Antibody recognition of the strands and loop of a DUF4286 protein

A surface made of β-strands and an adjoining loop poses a mixed chemical problem. Nonpolar side chains can be covered, but backbone groups and charges lie among them, and these need new partners when water is displaced. Here the target is a DUF4286 domain-containing protein, and the binder is an antibody Fv examined through a ranked series of mutants. All structures and outcomes are computed predictions, and none rests on a measurement.

Target sequence: MFLYNVTTIVEDAAAERWLKWMEEVHIPQVMGTGKFVSHRLLRVLDSPNEGVTYCAQYVAAQMADYLDYQEKFAPALQADVNKHFENQFVAFRTLMEYID

Starting Fv: VH: QVQLQQSGPRLVRPSQTLSLTCAISGDSVSSTSGVWSWIRQSPSRGLEWLGRTNYRNRWYNYYAVSVKSRITVNPDTSRNQFTLQLNSVTPEDTALYYCARLGGRIRHRYFLQYWGQGTLVTVSS VL: QSALTQPASVSGSPGQSITISCTGTSSDVGILEHLSWYQQHPDKAPKVLLYDVKKPPSGVSSRFSGSKSGNTASLTISGLQAEDQADYHCSSFIAPYTMVFGGGTKLTVL

Folding the sequences together gives this model.
């Protein structure tokens, strides 16, 4: 199994709206692609960065599911994030494999 | 307009501590949007990020793994500057050293916009 | 080896377009996301040309453009001019606290 982690730093003024939009709109759209079997949304405590830092984590059963998501769905979904929150966030992406 | 002025010795002997200063004008070292970095450049390694300091609710420091055991970056609010200290230097630490500031707000613009003039430091006996 | 690989040198003639590549490792899926390009003239500090692959900061000429495909980002300089002769560096913030540079590319304008 594979963990797709998206670390996002959001401006303080946008953080409440970001969290609501993530929970109600964006995460359901990502999960609705059928390419991930579970998700988790976390807030990073004691972050050195200005703003609020979140991690959205999505679990893919197979590498092929992740690759298909990236090819077919990610561009439109990421464009939608920019449409709603342009210049109010920055995101960093990491792909990890479960060892346990 | 942010300006960075470097100072410090240009010759350091092996095993000694390299110490450089970056004086800031047009901004405060304690500005919550400020991220203050040190970078070095050599013919064999090119540009190499060394570390950074920033203030939010307290001071935070992050260092490159390659130098993490030897480096300290210290802010000085009273002089509005930040310093690089690199312990136990060898000839491999000979480089052109730059201080720099992250350009936009830390959370959405990740590039180094403001640079000091550079200080060539030679480590030799 | 650096996480970002650039050609050591490229050359072009005035008026031409040239492209400088910066290739990341496939194991780091985010390595190109916050990729920047810097221009460095002799005895000068680097100056940012592009961030996030293709976005110019204020005051940077539209002759500089960026793109990516796969694990490779590209800097294209159109309408090459003599003053474009410089070293070009790519860099990436692969995490909020971690920055890496490519090895640099010397551009010669003939």
């Amino acid at each position: 199994m594979f963990l797709y982690n998206v670390t996002t730093i959001v401006e303080d003024a946008a953080a409440e709206r970001w969290l609501k939009w993530m929970e109600e709109v964006h995460i359901p759209q990502v999960m609705g692609t059928g390419k991930f079997v579970s998700h988790r949304l976390l807030r990073v405590l004691d972050s050195p960065n200005e703003g609020v830092t979140y991690c959205a984590q999505y679990v893919a059963a197979q590498m092929a599911d992740y690759l298909d998501y990236q090819e077919k769905f990610a561009p439109a979904l990421q464009a939608d994030v920019n449409k709603h929150f342009e210049n109010q966030f920055v995101a960093f992406r990491t792909l990890m494999e479960y060892i346990d | 307009q942010v300006q960075l002025q470097q100072s410090g010795p240009r010759l350091v002997r092996p095993s000694q501590t390299l110490s450089l200063t970056c004086a800031i004008s047009g901004d405060s070292v304690s500005s919550t949007s400020g991220v203050w970095s040190w970078i070095r450049q050599s013919p064999s390694r090119g540009l190499e990020w060394l570390g950074r300091t920033n203030y939010r609710n307290r001071w935070y420091n992050y260092y490159a793994v390659s130098v993490k055991s030897r480096i300290t970056v210290n802010p000085d609010t009273s002089r509005n500057q930040f310093t690089l200290q690199l312990n136990s230097v060898t000839p491999e630490d000979t480089a052109l050293y730059y201080c720099a500031r992250l350009g936009g707000r830390i959370r959405h613009r990740y590039f180094l916009q403001y640079w000091g003039q550079g200080t060539l430091v030679t480590v030799s006996s | 080896q650096s996480a970002l690989t650039q050609p050591a040198s490229v050359s072009g003639s005035p008026g031409q377009s040239i492209t400088i590549s910066c290739t990341g490792t496939s194991s780091d899926v985010g390595i190109l996301e916050h990729l920047s390009w810097y221009q460095q003239h002799p005895d000068k500090a680097p100056k940012v040309l592009l961030y996030d692959v293709k976005k110019p900061p204020s005051g940077v000429s539209s002759r500089f453009s960026g793109s990516k495909s796969g694990n490779t980002a590209s800097l294209t300089i159109s309408g090459l001019q003599a003053e474009d002769q410089a070293d070009y560096h790519c860099s990436s913030f692969i995490a909020p606290y971690t920055m890496v540079f490519g090895g640099g590319t010397k551009l010669t304008v003939l």

The prefixes H: and L: mark the binder's heavy and light chains, and target residues have no prefix. Numbering runs sequentially along each chain and follows no antibody scheme. Each mutant is made from, and compared with, the working design, meaning the best so far.

The first mutant carries H:R56->K in CDR-H2. The arginine hydrogen-bonds to the backbone of S47, N49 and G51 in the target loop and rests against N49 and E50. With this edit, predicted binding rises. Lysine makes the same contacts, so they do not explain the gain, though its compact ammonium group may fit the cluster of carbonyls better. The edit enters the working design.

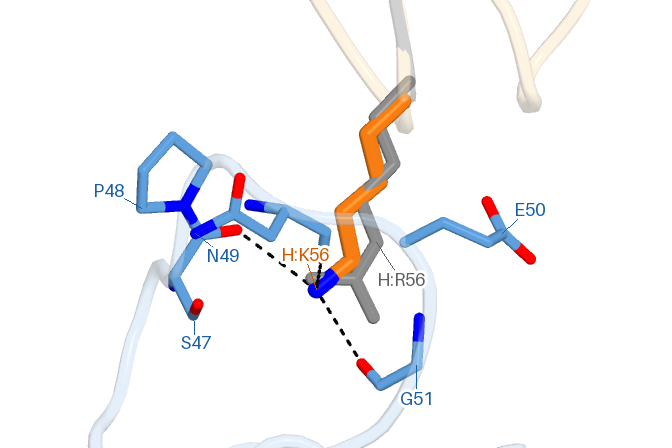
H:R56->K beside the target loop from S47 to G51, with the old side chain gray, the new one orange and target residues blue. Only one of the repeated predictions is pictured each time, with dashes for its possible hydrogen bonds; only those that persist from model to model count as bonds in the text.

H:Y60->Q replaces a CDR-H2 tyrosine that hydrogen-bonds to D46 and lies against D46, S47 and P48. Once it is introduced, the Fv becomes a weaker binder in the model. Glutamine reaches only P48, which H:K56 now also touches. A flexible amide probably covers this loop less well than a flat ring. The tyrosine stays.

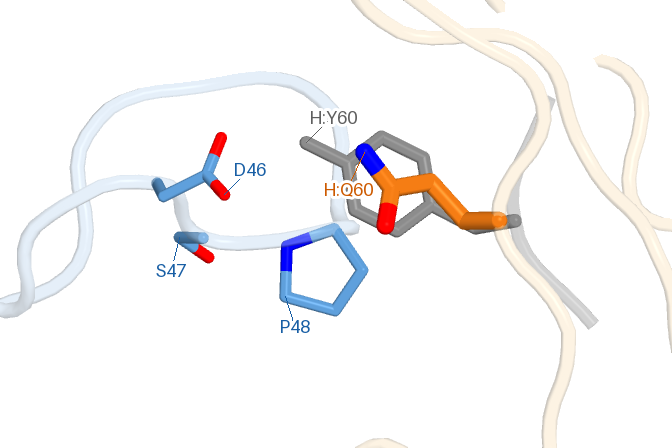
H:Y60->Q with target residues D46, S47 and P48.

L:H34->I alters CDR-L1, where histidine hydrogen-bonds to the backbone of A91 and leans on F92 in a target strand. The modelled complex appears less stable than the working design, and the edit is set aside. Isoleucine touches V90 and F92 but cannot form the hydrogen bond, a likely source of the loss. Contacts also shift elsewhere, with L:V29 leaving T94 and L95.

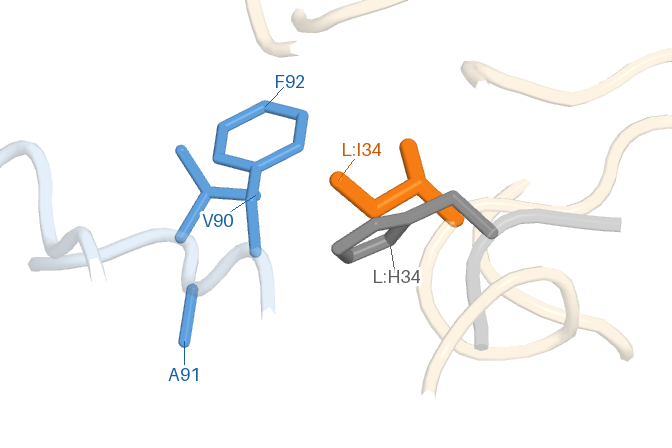
L:H34->I with target residues V90, A91 and F92.

L:H34->A exchanges the same histidine, the partner of A91 and F92, for a much smaller residue. Predicted binding drops sharply. Alanine only grazes F92, and new contacts from H:I106 and L:E33 do not compensate. It apparently gives up both the backbone bond and the nonpolar contact that isoleucine could still supply. Histidine is retained.

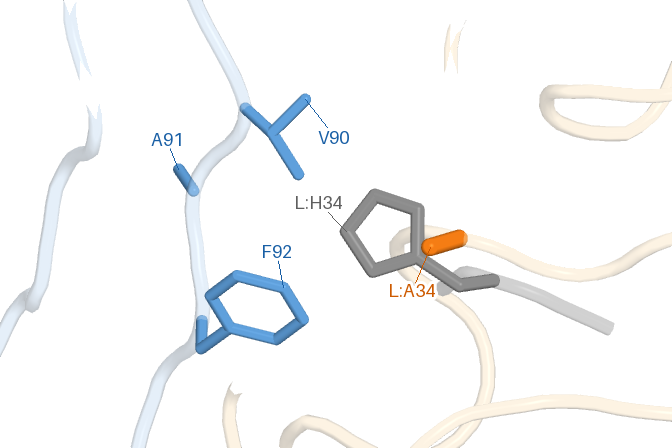
L:H34->A with target residues V90, A91 and F92.

The next mutant pairs L:H34->Y, again opposite A91 and F92, with L:P96->G in CDR-L3, where proline sits against I9 and F92. The Fv is predicted to become a much weaker binder, and neither edit is kept. Tyrosine preserves the A91 bond and covers V90 through F92, whereas glycine merely brushes N49 and F92. Losing proline's surface and rigidity may be costly, as may the larger ring, but the two effects cannot be separated.

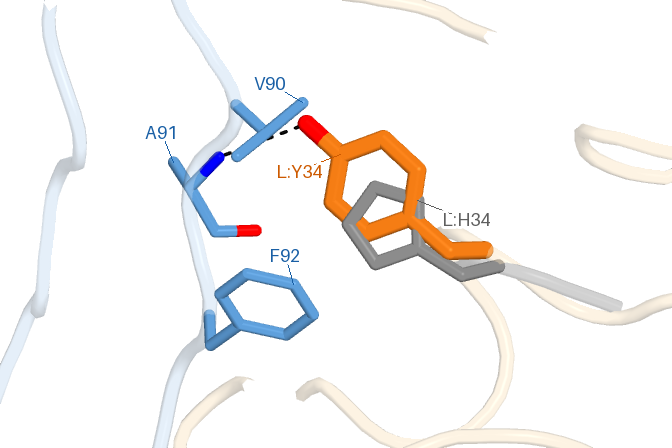
L:H34->Y with target residues V90, A91 and F92.

H:R52->S shortens a CDR-H2 arginine that hydrogen-bonds to N49. Carrying it, the computed complex appears less stable. Serine makes no lasting target contact, and H:Y60 no longer rests against D46, although L:Y97 gains a hydrogen bond to N49. Arginine's reach seems to matter here, and it remains.

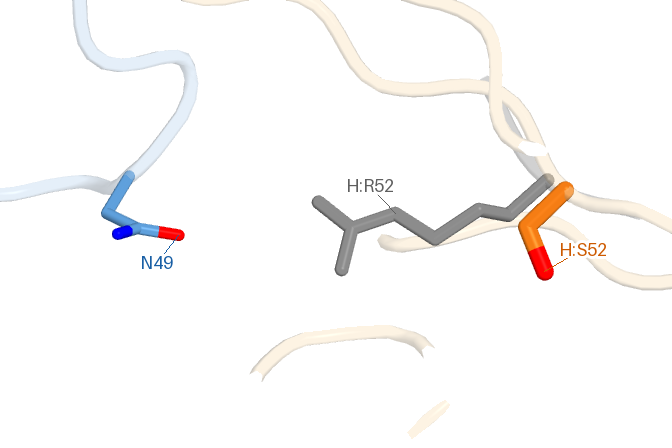
H:R52->S with target residue N49.

H:V35->A in CDR-H1 comes together with L:Y97->D in CDR-L3. The valine has no consistent contact with the target, while the tyrosine touches P48. Predicted binding holds about steady. Neither new residue engages the target, while H:K56 picks up P48 and H:I106 picks up E11. The tyrosine's contact thus looks dispensable, unless the other changes offset its loss. The working design is unchanged.

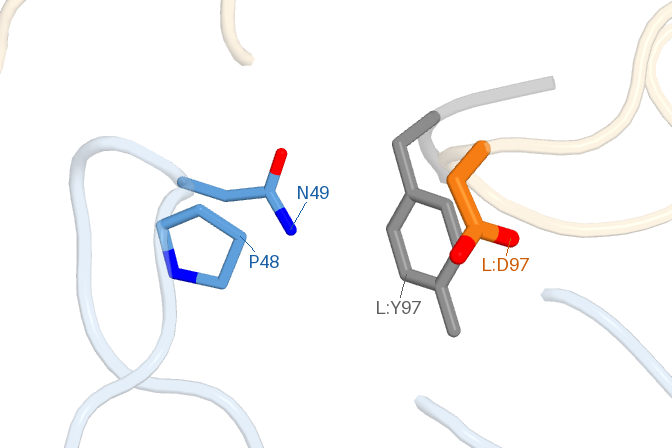
L:Y97->D with target residues P48 and N49.

L:V29->G removes a CDR-L1 side chain nestled against the helix residue Y66 and the strand residues R93, T94 and L95. The Fv becomes a weaker binder, by prediction. Glycine maintains none of these contacts, which suggests that valine usefully buries this patch and perhaps steadies its own loop. Valine stays.

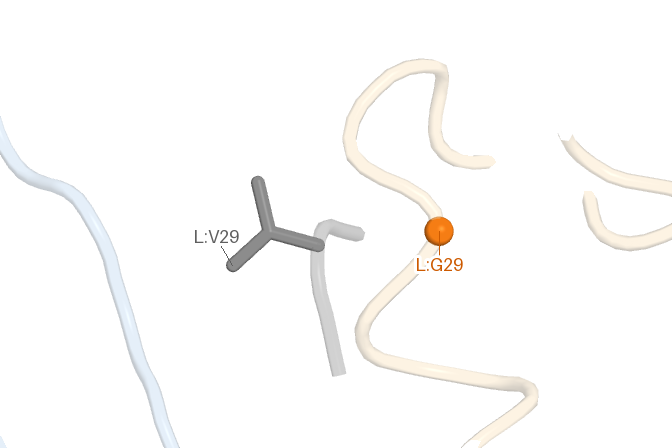
L:V29->G, with the old binder laid onto the new pose and no target residue near enough to draw.

Another mutant combines H:Y60->H with L:A95->N in CDR-L3. The tyrosine bonds to D46 and covers D46 through P48, and the alanine just grazes F92. The modelled complex appears far more stable than the working design. Histidine rests on D46 and P48 without the hydrogen bond, and asparagine still only grazes F92. Elsewhere, H:K56 gains a hydrogen bond to S47 and contact with P48, and L:E33 bonds to the R93 backbone. A smaller ring may let the interface settle more closely, but neither edit can be credited alone. Both are carried forward.

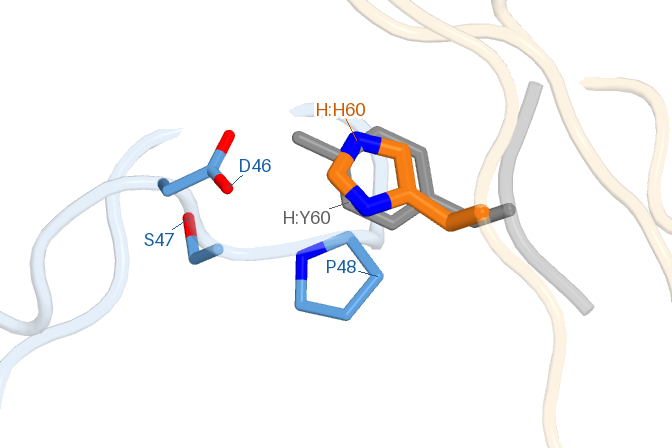
H:Y60->H with target residues D46, S47 and P48.

H:I106->N is then paired with L:H34->Y. The CDR-H3 isoleucine touches I9, V10, E11, Q88 and F89, and the histidine meets A91 and F92. Binding drops in the model, so neither edit is adopted. Asparagine has no stable hold on the target, while tyrosine again keeps the A91 bond. H:R107 loses its salt bridge to E11, and L:E33 loses its salt bridge and hydrogen bond to R93. Lost nonpolar contact is a plausible cause, though the tyrosine may contribute.

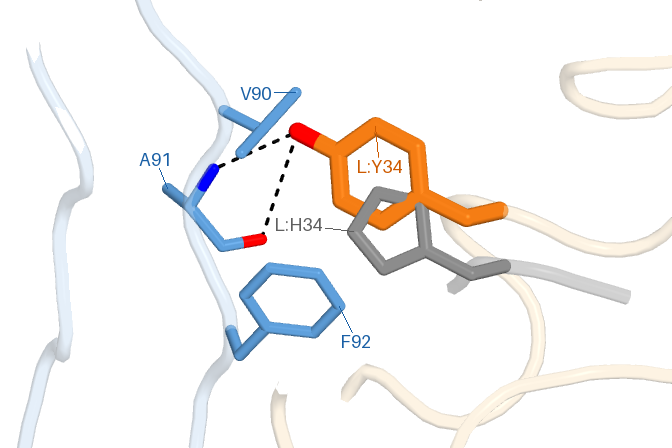
L:H34->Y beside the target strand from V90 to F92.

H:H60->L and L:E33->W edit both chains at once. The histidine lies against D46 and P48, and the CDR-L1 glutamate holds R93 through a salt bridge, a backbone hydrogen bond and close contact. With both introduced, the Fv is expected to bind far more weakly. Leucine touches only P48, and tryptophan meets Q78 and R93 without either polar link. The missing charge pair and the reduced loop coverage could each contribute. Both edits are discarded.

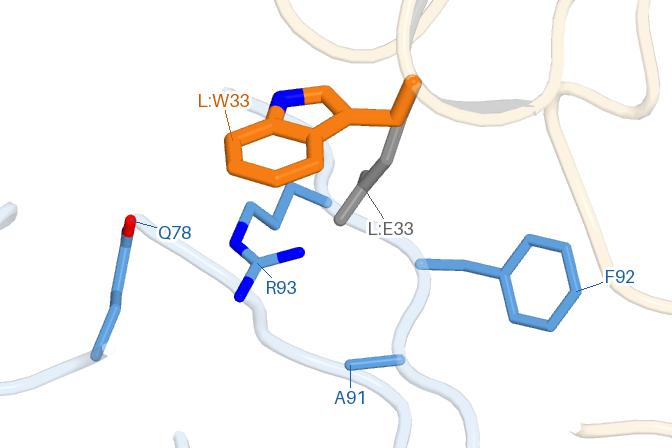
L:E33->W with target residues Q78, A91, F92 and R93.

H:R107->A trims a CDR-H3 arginine that forms a salt bridge with E11 and touches N87. Carrying it, the predicted complex appears more stable. Alanine keeps the N87 contact while its neighbours find new partners: H:I106 touches E50, H:H108 hydrogen-bonds to N87, and H:R109 forms a salt bridge with E50. The small residue probably lets CDR-H3 rearrange, outweighing the lost E11 bridge and some lost CDR-H2 contact with D46 and P48. The edit joins the working design.

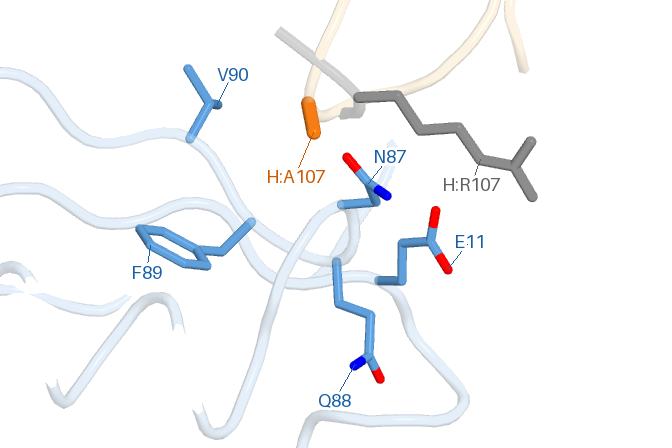
H:R107->A with target residues E11 and N87 through V90.

L:Y97->F removes the hydroxyl from a tyrosine that now lies against P48 and N49. Computed binding is essentially unchanged. Phenylalanine touches the same two residues, so the hydroxyl seems to add little. The working design keeps tyrosine.

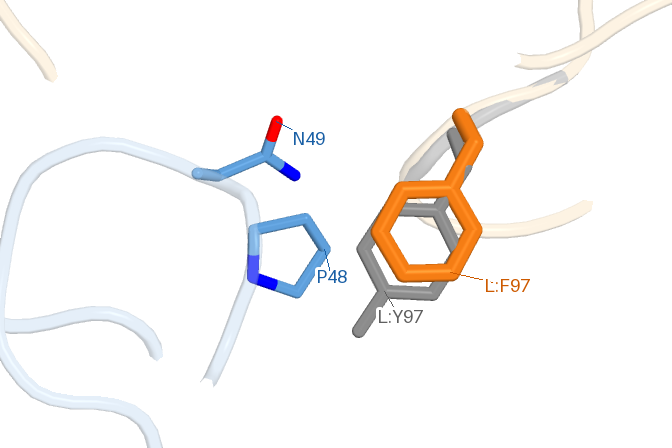
L:Y97->F with target residues P48 and N49.

H:I106->L moves the branch point of a side chain that now touches I9, E11 and E50. The Fv becomes a weaker binder in the prediction. Leucine contacts I9, V10, E11 and F89 but leaves E50. These contacts do not clearly explain the decline, though isoleucine's β-branch may better support the shape of CDR-H3. Isoleucine stays.

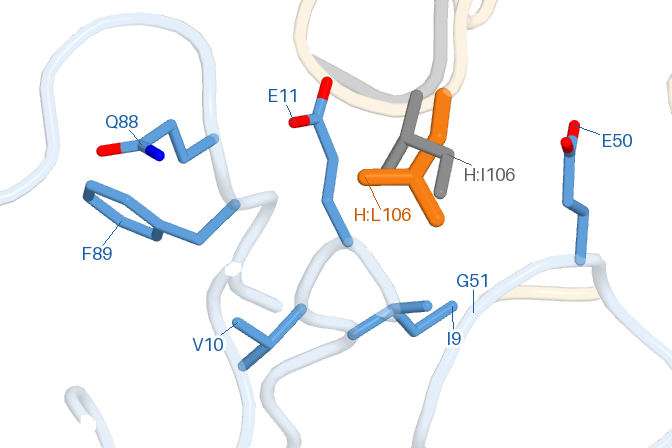
H:I106->L with target residues including I9, V10, E11, E50 and F89.

L:F93->L replaces a CDR-L3 phenylalanine that only skims the target's F92. The modelled complex appears far less stable, and the edit is rejected. Leucine skims F92 too, but CDR-H3 loses its contacts with N87 and its salt bridge to E50. The effect is probably indirect, with the aromatic ring bracing the neighbouring heavy-chain loop.

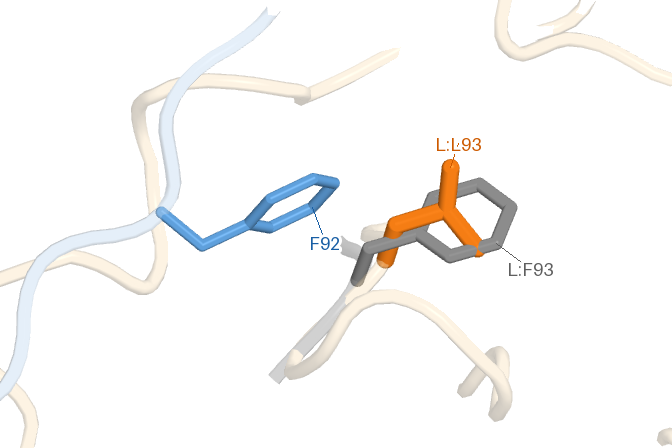
L:F93->L with target residue F92.

The best design of the series carries H:R56->K, H:Y60->H, H:R107->A and L:A95->N. It ranks far above the start in predicted binding, and its interface is modelled with confidence.

Final Fv: VH: QVQLQQSGPRLVRPSQTLSLTCAISGDSVSSTSGVWSWIRQSPSRGLEWLGRTNYKNRWHNYYAVSVKSRITVNPDTSRNQFTLQLNSVTPEDTALYYCARLGGRIAHRYFLQYWGQGTLVTVSS VL: QSALTQPASVSGSPGQSITISCTGTSSDVGILEHLSWYQQHPDKAPKVLLYDVKKPPSGVSSRFSGSKSGNTASLTISGLQAEDQADYHCSSFINPYTMVFGGGTKLTVL

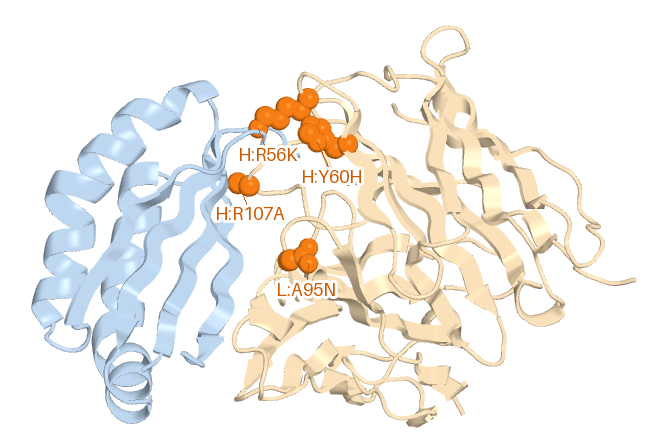
The whole final complex, with the target pale blue, the binder pale orange and side chains that differ from the start as orange spheres.

Along the target loop from D46 to G51, the predictions favor long hydrogen-bond donors, with lysine at H:56 facing the backbone and arginine at H:52 reaching N49. They also favor a flat ring at H:60 over P48, best as histidine accompanied by asparagine at L:95. H:R58 and H:R109 pair with D46 and E50 in the model, though neither is tested by an edit.

Along the strands, the favored residues are histidine at L:34 for the A91 backbone, valine at L:29 against T94 and L95, and isoleucine at H:106 beside I9. Glutamate at L:33 opposite R93 and proline at L:96 over F92 also look preferable, on the evidence of paired edits only. Alanine at H:107 and phenylalanine at L:93 appear to help position CDR-H3, while L:97 tolerates change. The predictions argue against trading the backbone-directed hydrogen bonds for nonpolar bulk, cutting well-seated side chains back to glycine, or assuming that a residue with little target contact is free to change.